Researcher: What surface of the target, a dephospho-CoA kinase from Planctomycetota, does this nanobody cover?

Target sequence: MSDKKILAVVGMAGSGKSTAVDLLVQKYQMPYIYFGDITLQEMKNRGLEPGQDNEKKTRVALREQHGMGAYAKLSLPKINEHLETNNYVLLDGLYSWSEYTFLRQNTNVPLILLAVIAKRGVRYERLQNRPTRPLSAEESEKRDFAEIEQIEKGGPIALCDYYITNDGTLENFQTQLEQLTQELGIVVG

Starting nanobody: QVQLQESGGGLVQPGGSLTLSCAASGYTGSIKLMGWFRQAPGKENEGVAAIILTYDLTTYADSVKGRFTISRDNAKDTVYLRMNSLKPEDTAIYYCASALNSRLDMEYYRYWGQGTQVTVSS

Predicted structure:
Amino acid sequence: MSDKKILAVVGMAGSGKSTAVDLLVQKYQMPYIYFGDITLQEMKNRGLEPGQDNEKKTRVALREQHGMGAYAKLSLPKINEHLETNNYVLLDGLYSWSEYTFLRQNTNVPLILLAVIAKRGVRYERLQNRPTRPLSAEESEKRDFAEIEQIEKGGPIALCDYYITNDGTLENFQTQLEQLTQELGIVVG
Amino acid sequence: QVQLQESGGGLVQPGGSLTLSCAASGYTGSIKLMGWFRQAPGKENEGVAAIILTYDLTTYADSVKGRFTISRDNAKDTVYLRMNSLKPEDTAIYYCASALNSRLDMEYYRYWGQGTQVTVSS
């Protein structure tokens, strides 16, 4: 019967989550939903220019209106649409426990959490060395705490169904991802 | 592989204008986001302007709003940055960048050009 699945990639800042998403989209041509697109669409509807301040105000407004599960709630129609014609849909930007629980309660297909994990020190080094707005270790820790405490980011990571580690080479990371896709029956598109 | 090539940089007097272009080649998927970044001597890279192709949305750094316009050629994988009323503070190497998603943070831009110099001086 149907092998339809929702795959959500989760991870703390600096873990390499975006590399996994890019590889999945490019190599396997997975349909892809970025939760942040909800914010961008809402900003367009309100006539607001994109930018950090307007994005933050819009996120706050959407969560005030719809609750902490807002992004999952507002994305659900697109998720269902993709699953009409595809066996998989990839979610990026699923951060909060409330978003996870909303999807779990409101979809009939398996919701698979893939955590991309790297040691905290490795993540902080990456964030310190990134090309834009590098973060000190102290700033990275503050960001981690805020994301856990205010955005509920820890729950979906802790409850992952699968994880891959990104403490080493890109080759090792790719090998782990390939093994995972094989286990999940995800085929090259 | 996606490759980005900037052109149109040069020397201009304060108050002058330049238009930069960025041509993409080696494209193997849908580009969702294109943007311009700049790096002045001794400073970090900063975002200048971006266009989110899915929504035809543009965004600008506060320092360039009203002076710079990002646009695209729908028939080509090319974006432009029209820079008017240039100031000495706009002197920098300007980089074109692109992403396969709509995430505006610089770390998500996967493909980068080699840069073009813009110098604004008397």
């Amino acid at each position: 019967m149907s092998d339809k699945k929702i795959l959500a990639v989760v991870g703390m800042a600096g873990s390499g989550k975006s590399t996994a998403v890019d590889l999945l989209v490019q190599k396997y041509q997975m349909p892809y939903i970025y939760f942040g697109d909800i914010t961008l669409q809402e900003m367009k509807n309100r006539g607001l220019e994109p930018g950090q301040d307007n994005e933050k105000k819009t996120r706050v407004a959407l969560r005030e209106q719809h609750g902490m599960g807002a992004y999952a709630k507002l994305s659900l129609p697109k998720i269902n649409e993709h699953l009409e014609t595809n066996n998989y849909v990839l979610l990026d930007g699923l951060y909060s426990w409330s978003e996870y629980t909303f999807l779990r309660q409101n979809t009939n297909v398996p919701l698979i959490l893939l955590a991309v994990i790297a040691k905290r020190g490795v993540r902080y080094e990456r964030l310190q060395n990134r090309p834009t707005r590098p973060l000190s270790a102290e700033e990275s820790e503050k960001r981690d705490f805020a994301e856990i405490e205010q955005i509920e980011k820890g729950g979906p990571i802790a409850l992952c169904d699968y994880y891959i580690t990104n403490d080493g080479t890109l080759e090792n990371f790719q090998t782990q991802l390939e093994q995972l896709t094989q286990e999940l029956g995800i085929v090259v598109g | 592989q996606v490759q980005l090539q900037e052109s149109g940089g040069g020397l201009v007097q304060p108050g002058g204008s330049l238009t930069l272009s960025c041509a993409a080649s080696g494209y193997t998927g849908s580009i969702k986001l294109m943007g311009w970044f700049r790096q002045a001597p001794g400073k970090e890279n900063e975002g200048v302007a971006a266009i989110i192709l899915t929504y035809d949305l543009t965004t600008y750094a506060d320092s360039v709003k009203g002076r710079f316009t990002i646009s695209r050629d729908n028939a080509k994988d090319t974006v432009y940055l029209r820079m008017n009323s240039l100031k000495p503070e706009d002197t920098a190497i300007y980089y074109c960048a692109s992403a396969l998603n709509s995430r505006l943070d610089m770390e998500y831009y996967r493909y980068w050009g080699q840069g073009t110099q813009v110098t604004v001086s008397s």

Modeller: CDR2 covers the target helix carrying D37, L40, Q41 and K44, plus the loop at P50. CDR3 spans the target helix running from K17 to Q26, strand residues Y32, Y34 and D92, and the loop from R130 to T132. Numbering is sequential along each chain, with no antibody scheme. The structures are models, so every binding effect drawn from them is a prediction, not a measurement.

Researcher: What does Y111H, in CDR3, do?

Modeller: Predicted binding is about the same, so the starting design remains the incumbent. Y111 hydrogen-bonds to target Q26. Histidine can form hydrogen bonds too, but the variant has no reliable modelled pose to show whether it does here.

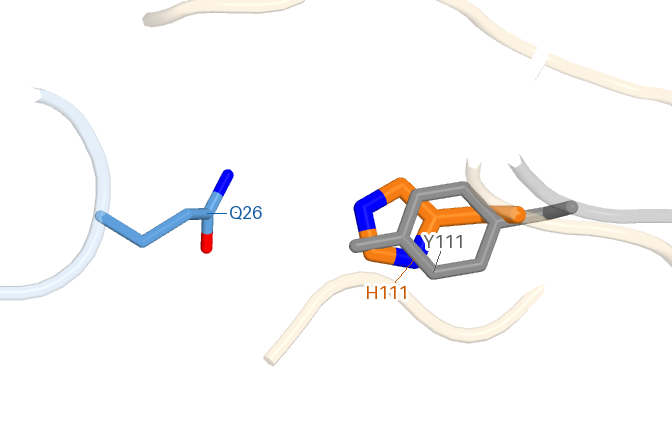
Y111H near target Q26, with the old side chain gray, the new one orange and target residues blue. Here and below, any dashes link polar atoms that lie close in one sampled model; the discussion ignores those that don't recur across predictions.

Researcher: And L57E, in CDR2?

Modeller: It is predicted to impair binding and is dropped. L57 rests against target P50, while the glutamate's placement is uncertain. A charged group is probably a poor replacement for leucine beside a nonpolar proline ring.

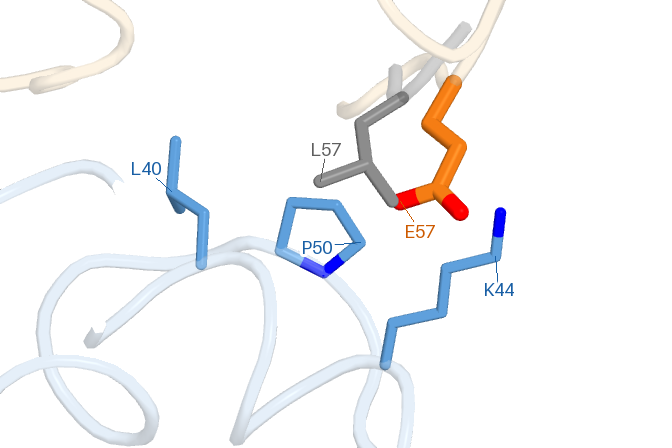
L57E with target L40, K44 and P50.

Researcher: How does Y55K fare in the same loop?

Modeller: The calculation disfavors it. Y55 lies across target D37, L40, Q41 and K44, and its backbone hydrogen-bonds to K44. The lysine cannot be placed with confidence, but it plausibly gives up the ring's broad packing and brings a like charge near target K44.

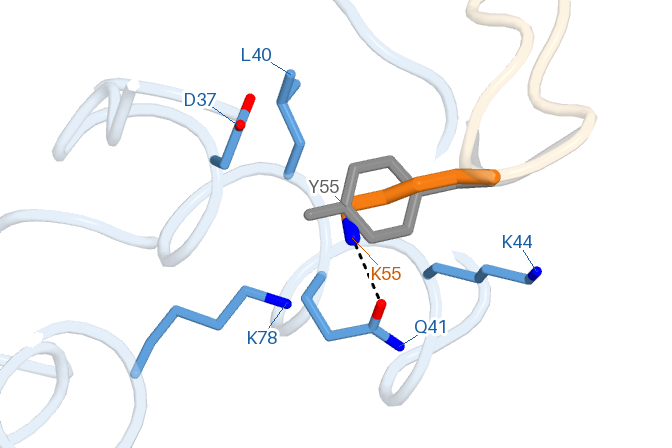
Y55K with target D37, L40, Q41 and K44.

Researcher: What about R103Y, in CDR3?

Modeller: Predicted binding is weaker. R103 forms a salt bridge with target D92, hydrogen-bonds to Y95 and leans on Y34, although the target's positive K17 is close. The tyrosine's pose is unresolved, but a neutral ring cannot keep the salt bridge, which may explain the loss.

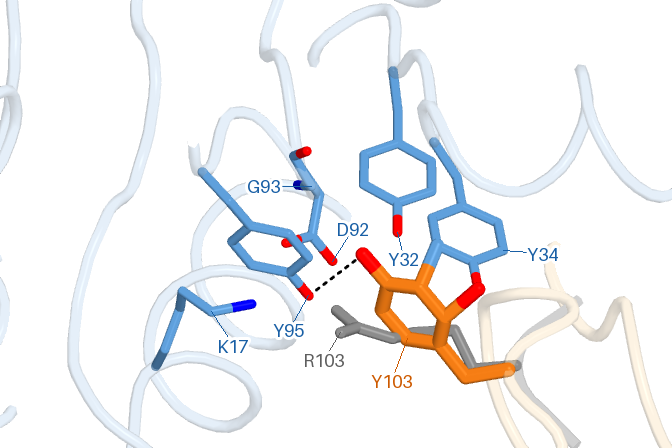
R103Y among target K17, Y34, D92 and Y95.

Researcher: And R103L?

Modeller: That is also computed to be unfavorable, so R103 stays. Leucine, again without a dependable pose, offers neither a charge for target D92 nor a side-chain hydrogen bond for Y95. Both replacements suggest that arginine's polar contacts outweigh any repulsion from target K17.

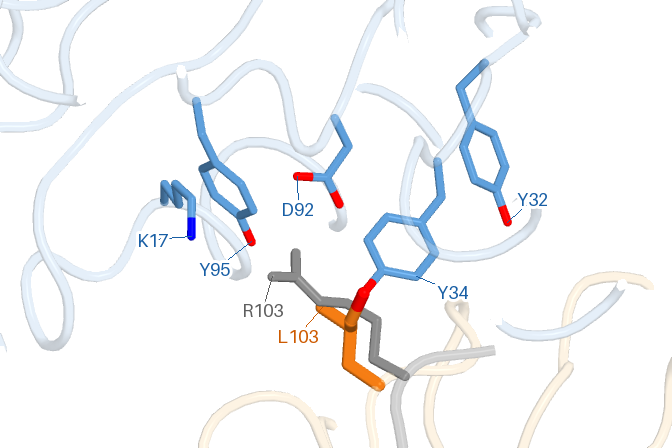
R103L among target K17, Y34, D92 and Y95.

Researcher: What happens with Y55F, in CDR2?

Modeller: It is predicted to improve binding and becomes the incumbent. F55 keeps the packing against target D37, L40, Q41 and K44, along with the backbone hydrogen bond. Elsewhere, binder R110 gains a hydrogen bond to target T19. Taken with Y55K, this suggests that the ring matters and the hydroxyl is dispensable, though the unchanged local contacts do not explain the gain.

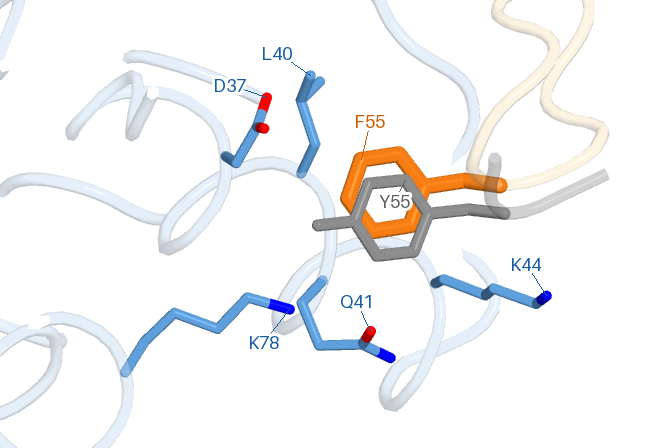
Y55F with target D37, L40, Q41 and K44.

Researcher: How does nearby L57V compare with that incumbent?

Modeller: Predicted binding is much weaker, and leucine is retained. In the incumbent, L57 touches target L40, K44 and P50. Valine is shorter and branches closer to the backbone, so it may fail to span that patch, although there is no trustworthy pose to confirm this.

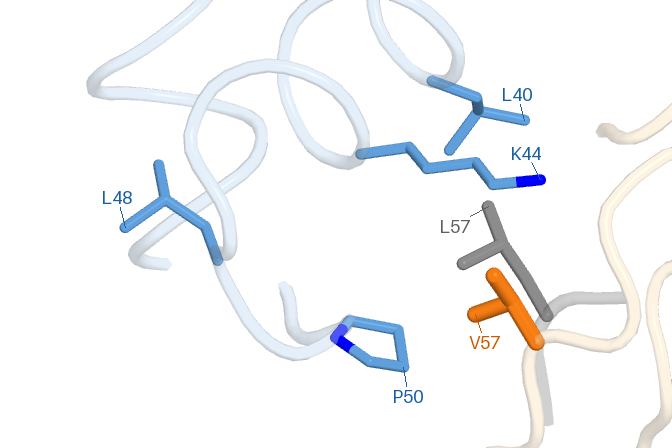
L57V with target L40, K44, L48 and P50.

Researcher: What does Y108F do in CDR3?

Modeller: The calculation is essentially indifferent, so Y108 stays. Either ring sits against target S18, while binder R110 shifts its hydrogen bond from target T19 to S18. The tyrosine hydroxyl appears to contribute little.

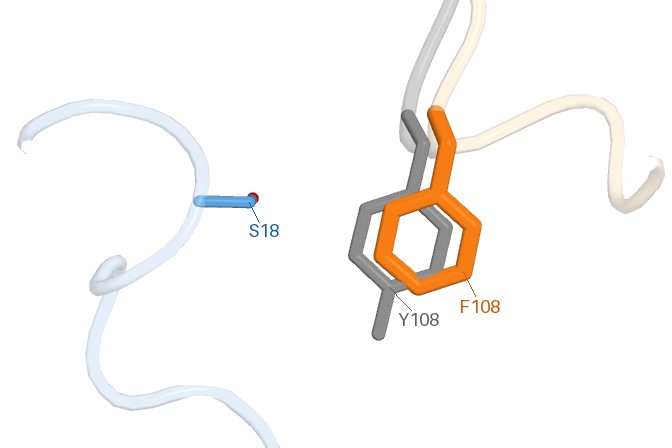
Y108F beside target S18.

Researcher: And S30N, in CDR1?

Modeller: This mutation is favored by the calculation and joins Y55F in the incumbent. S30 has no persistent target contact. N30 packs against target V25 and hydrogen-bonds to its backbone, as well as to Q26 and Q29. The longer amide, both a donor and an acceptor, seems to reach partners that serine cannot. Elsewhere, the backbone of binder Y27 gains a hydrogen bond to target Q26, binder E107 settles against target R130, and binder R110 loses its bond to target T19.

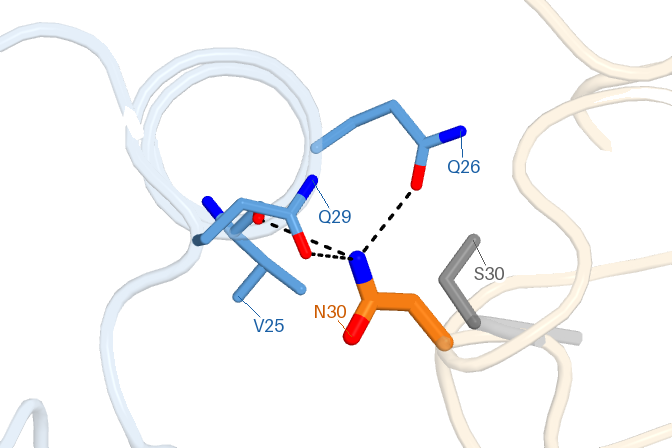
S30N with target V25, Q26 and Q29.

Researcher: What comes of L100Y, in CDR3?

Modeller: It is computed to be unfavorable and is not kept. L100 sits against target D22 and Q26, whereas tyrosine contacts V25 and Q26. Binder Y111 gains a hydrogen bond to target Q26, but binder Y27 and N30 lose theirs, and N30 also loses its bond to the target V25 backbone. The larger ring probably disturbs the neighboring CDR1 contacts.

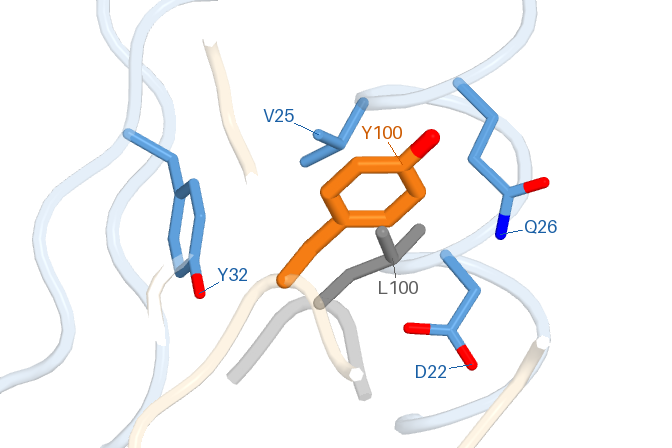
L100Y with target D22, V25, Q26 and Y32.

Researcher: And L104Q, further along that loop?

Modeller: It is predicted to impair binding greatly, so L104 stays. The leucine only grazes target P50 and E55, and glutamine makes no lasting contact, which hardly explains so large an effect. Further away, binder Y27 and N30 lose the same hydrogen bonds as with L100Y, while binder L100 gains packing on target V25 and binder R110 bonds to target S18. Leucine may help hold CDR3 in shape, and with it the seating of the nanobody.

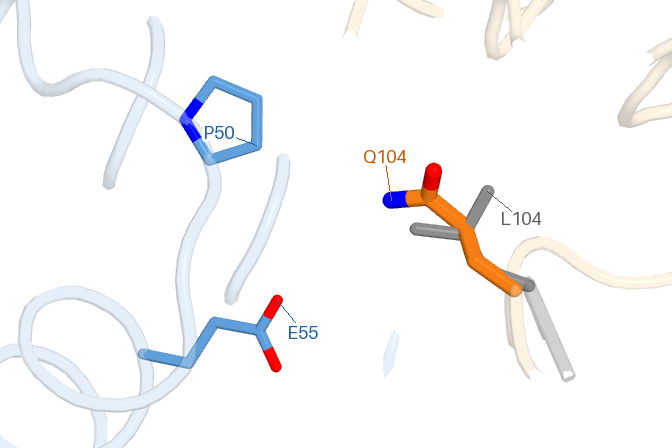
L104Q near target P50 and E55.

Researcher: How does Y27N, in CDR1, fare?

Modeller: Predicted binding is stronger, making Y27N+S30N+Y55F the incumbent. Y27 engages target Q26 only through its own backbone. N27 keeps that hydrogen bond, adds one to the backbone of Q26 and packs against the residue. A compact amide seems better suited than the ring to the polar groups at this helix end.

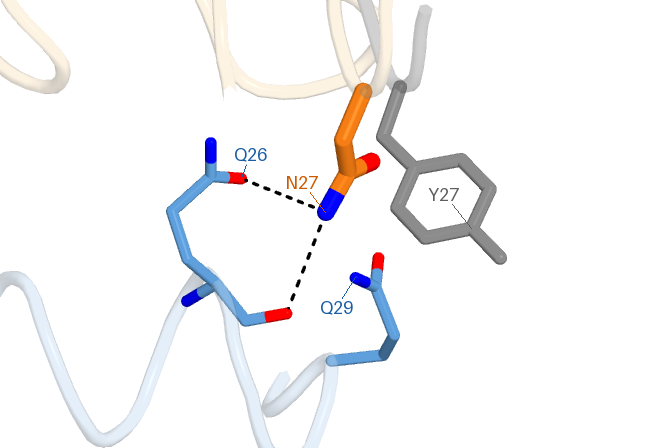
Y27N with target Q26 and Q29.

Researcher: What does L100Y do on this background?

Modeller: The calculation strongly disfavors it, and L100 remains. Tyrosine keeps the contact with target Q26 but gives up D22. Binder N27 loses its backbone hydrogen bond to target Q26, and binder N30 loses its bond to that residue too. A new hydrogen bond from binder R103 to target Y34 apparently cannot compensate. Again, bulk here seems to come at the expense of CDR1.

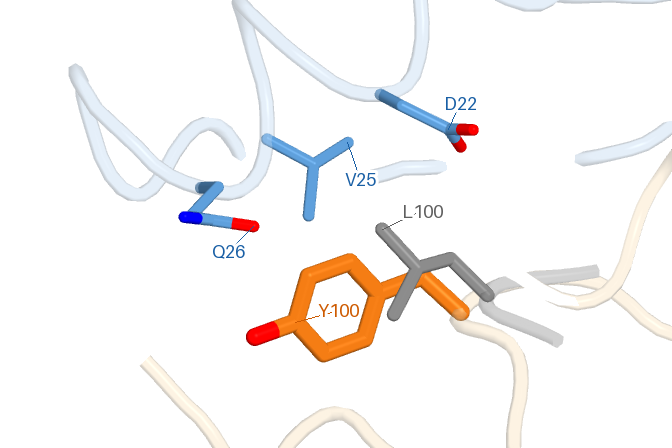
L100Y with target D22, V25 and Q26.

Researcher: What about N27Q, in CDR1?

Modeller: Predicted binding hardly changes, so N27 stays. Glutamine reproduces asparagine's hydrogen bonds and packing with target Q26, suggesting that the extra methylene is tolerated but adds nothing.

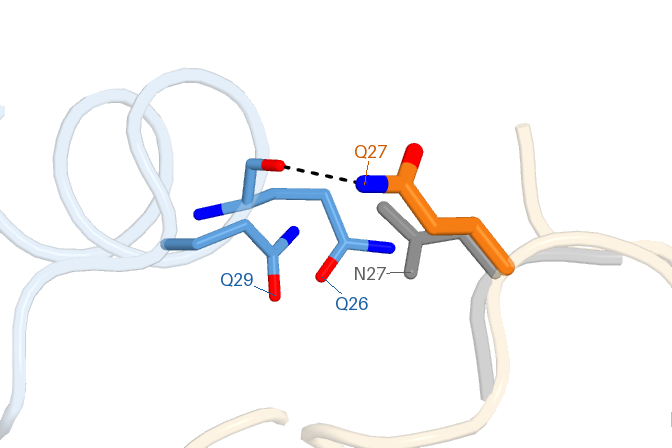
N27Q with target Q26 and Q29.

Researcher: And N101G, in CDR3?

Modeller: That variant is disfavored by the calculation and set aside. N101 lies against target Y32, which glycine only brushes. Although binder R103 gains a hydrogen bond to target Y34, the lost packing and a more flexible loop probably cost more.

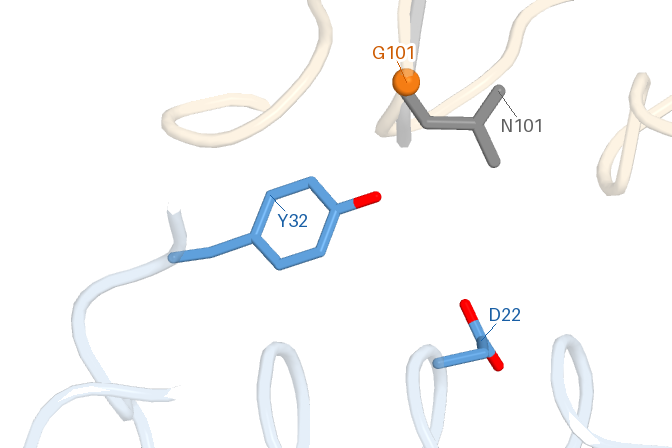
N101G with target D22 and Y32.

Researcher: How does L57V, in CDR2, behave in the present incumbent?

Modeller: It is predicted to impair binding, so leucine stays. L57 contacts target K44 and P50, while valine reaches only P50. Binder I52 also loses its packing against target L40 and P50, and binder M106 loses target T132. Shortening this side chain appears to loosen the interface beyond its own contacts.

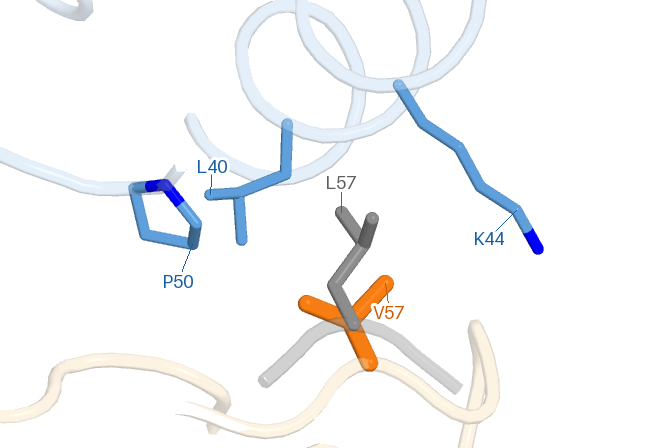
L57V with target L40, K44 and P50.

Researcher: What does N27R do in CDR1?

Modeller: It is computed to be roughly neutral, leaving the incumbent in place. Arginine keeps the hydrogen bonds to target Q26, packs against Q29 instead of Q26, and bonds to the backbone of target G189. Binder L57 also picks up target L40. The cost of ordering a long, flexible side chain may offset these additions.

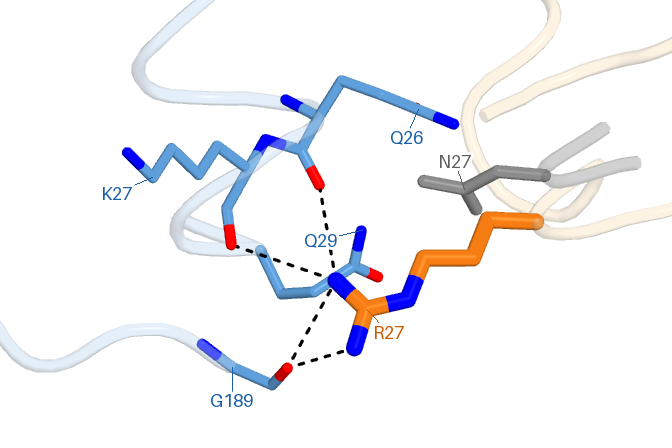
N27R with target Q26, K27, Q29 and G189.

Researcher: Which design comes out best overall?

Modeller: Y27N+S30N+Y55F, whose predicted binding is much stronger than that of the starting design. Confidence in its modelled interface is moderate.

Final nanobody: QVQLQESGGGLVQPGGSLTLSCAASGNTGNIKLMGWFRQAPGKENEGVAAIILTFDLTTYADSVKGRFTISRDNAKDTVYLRMNSLKPEDTAIYYCASALNSRLDMEYYRYWGQGTQVTVSS

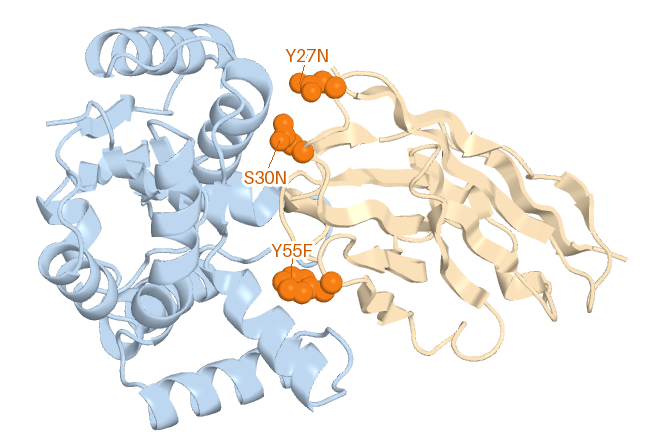
The whole final complex, with the target pale blue, the binder pale orange and the side chains of Y27N+S30N+Y55F as orange spheres.

Researcher: So what does this target want from a binder?

Modeller: In CDR1, the predictions favor hydrogen bonding around target V25, Q26 and Q29, with asparagine at binder position 30 and asparagine, glutamine or arginine at 27. In CDR2 they favor nonpolar packing: phenylalanine at 55 against the helix carrying target L40, and leucine at 57 reaching target K44 and P50.

In CDR3 they favor arginine at 103 for target D92, asparagine over glycine at 101 for target Y32, and leucines at 100 and 104. The final model also has salt bridges from binder K65, E107 and R110 to target E49, R130 and D22, respectively, though no variant tests them.

The predictions argue against lysine at binder position 55, glutamate or valine at 57, tyrosine at 100, tyrosine or leucine at 103, and glutamine at 104. More broadly, they favor preserving the CDR1 hydrogen bonds around target Q26, which even a mutation in another loop can disrupt.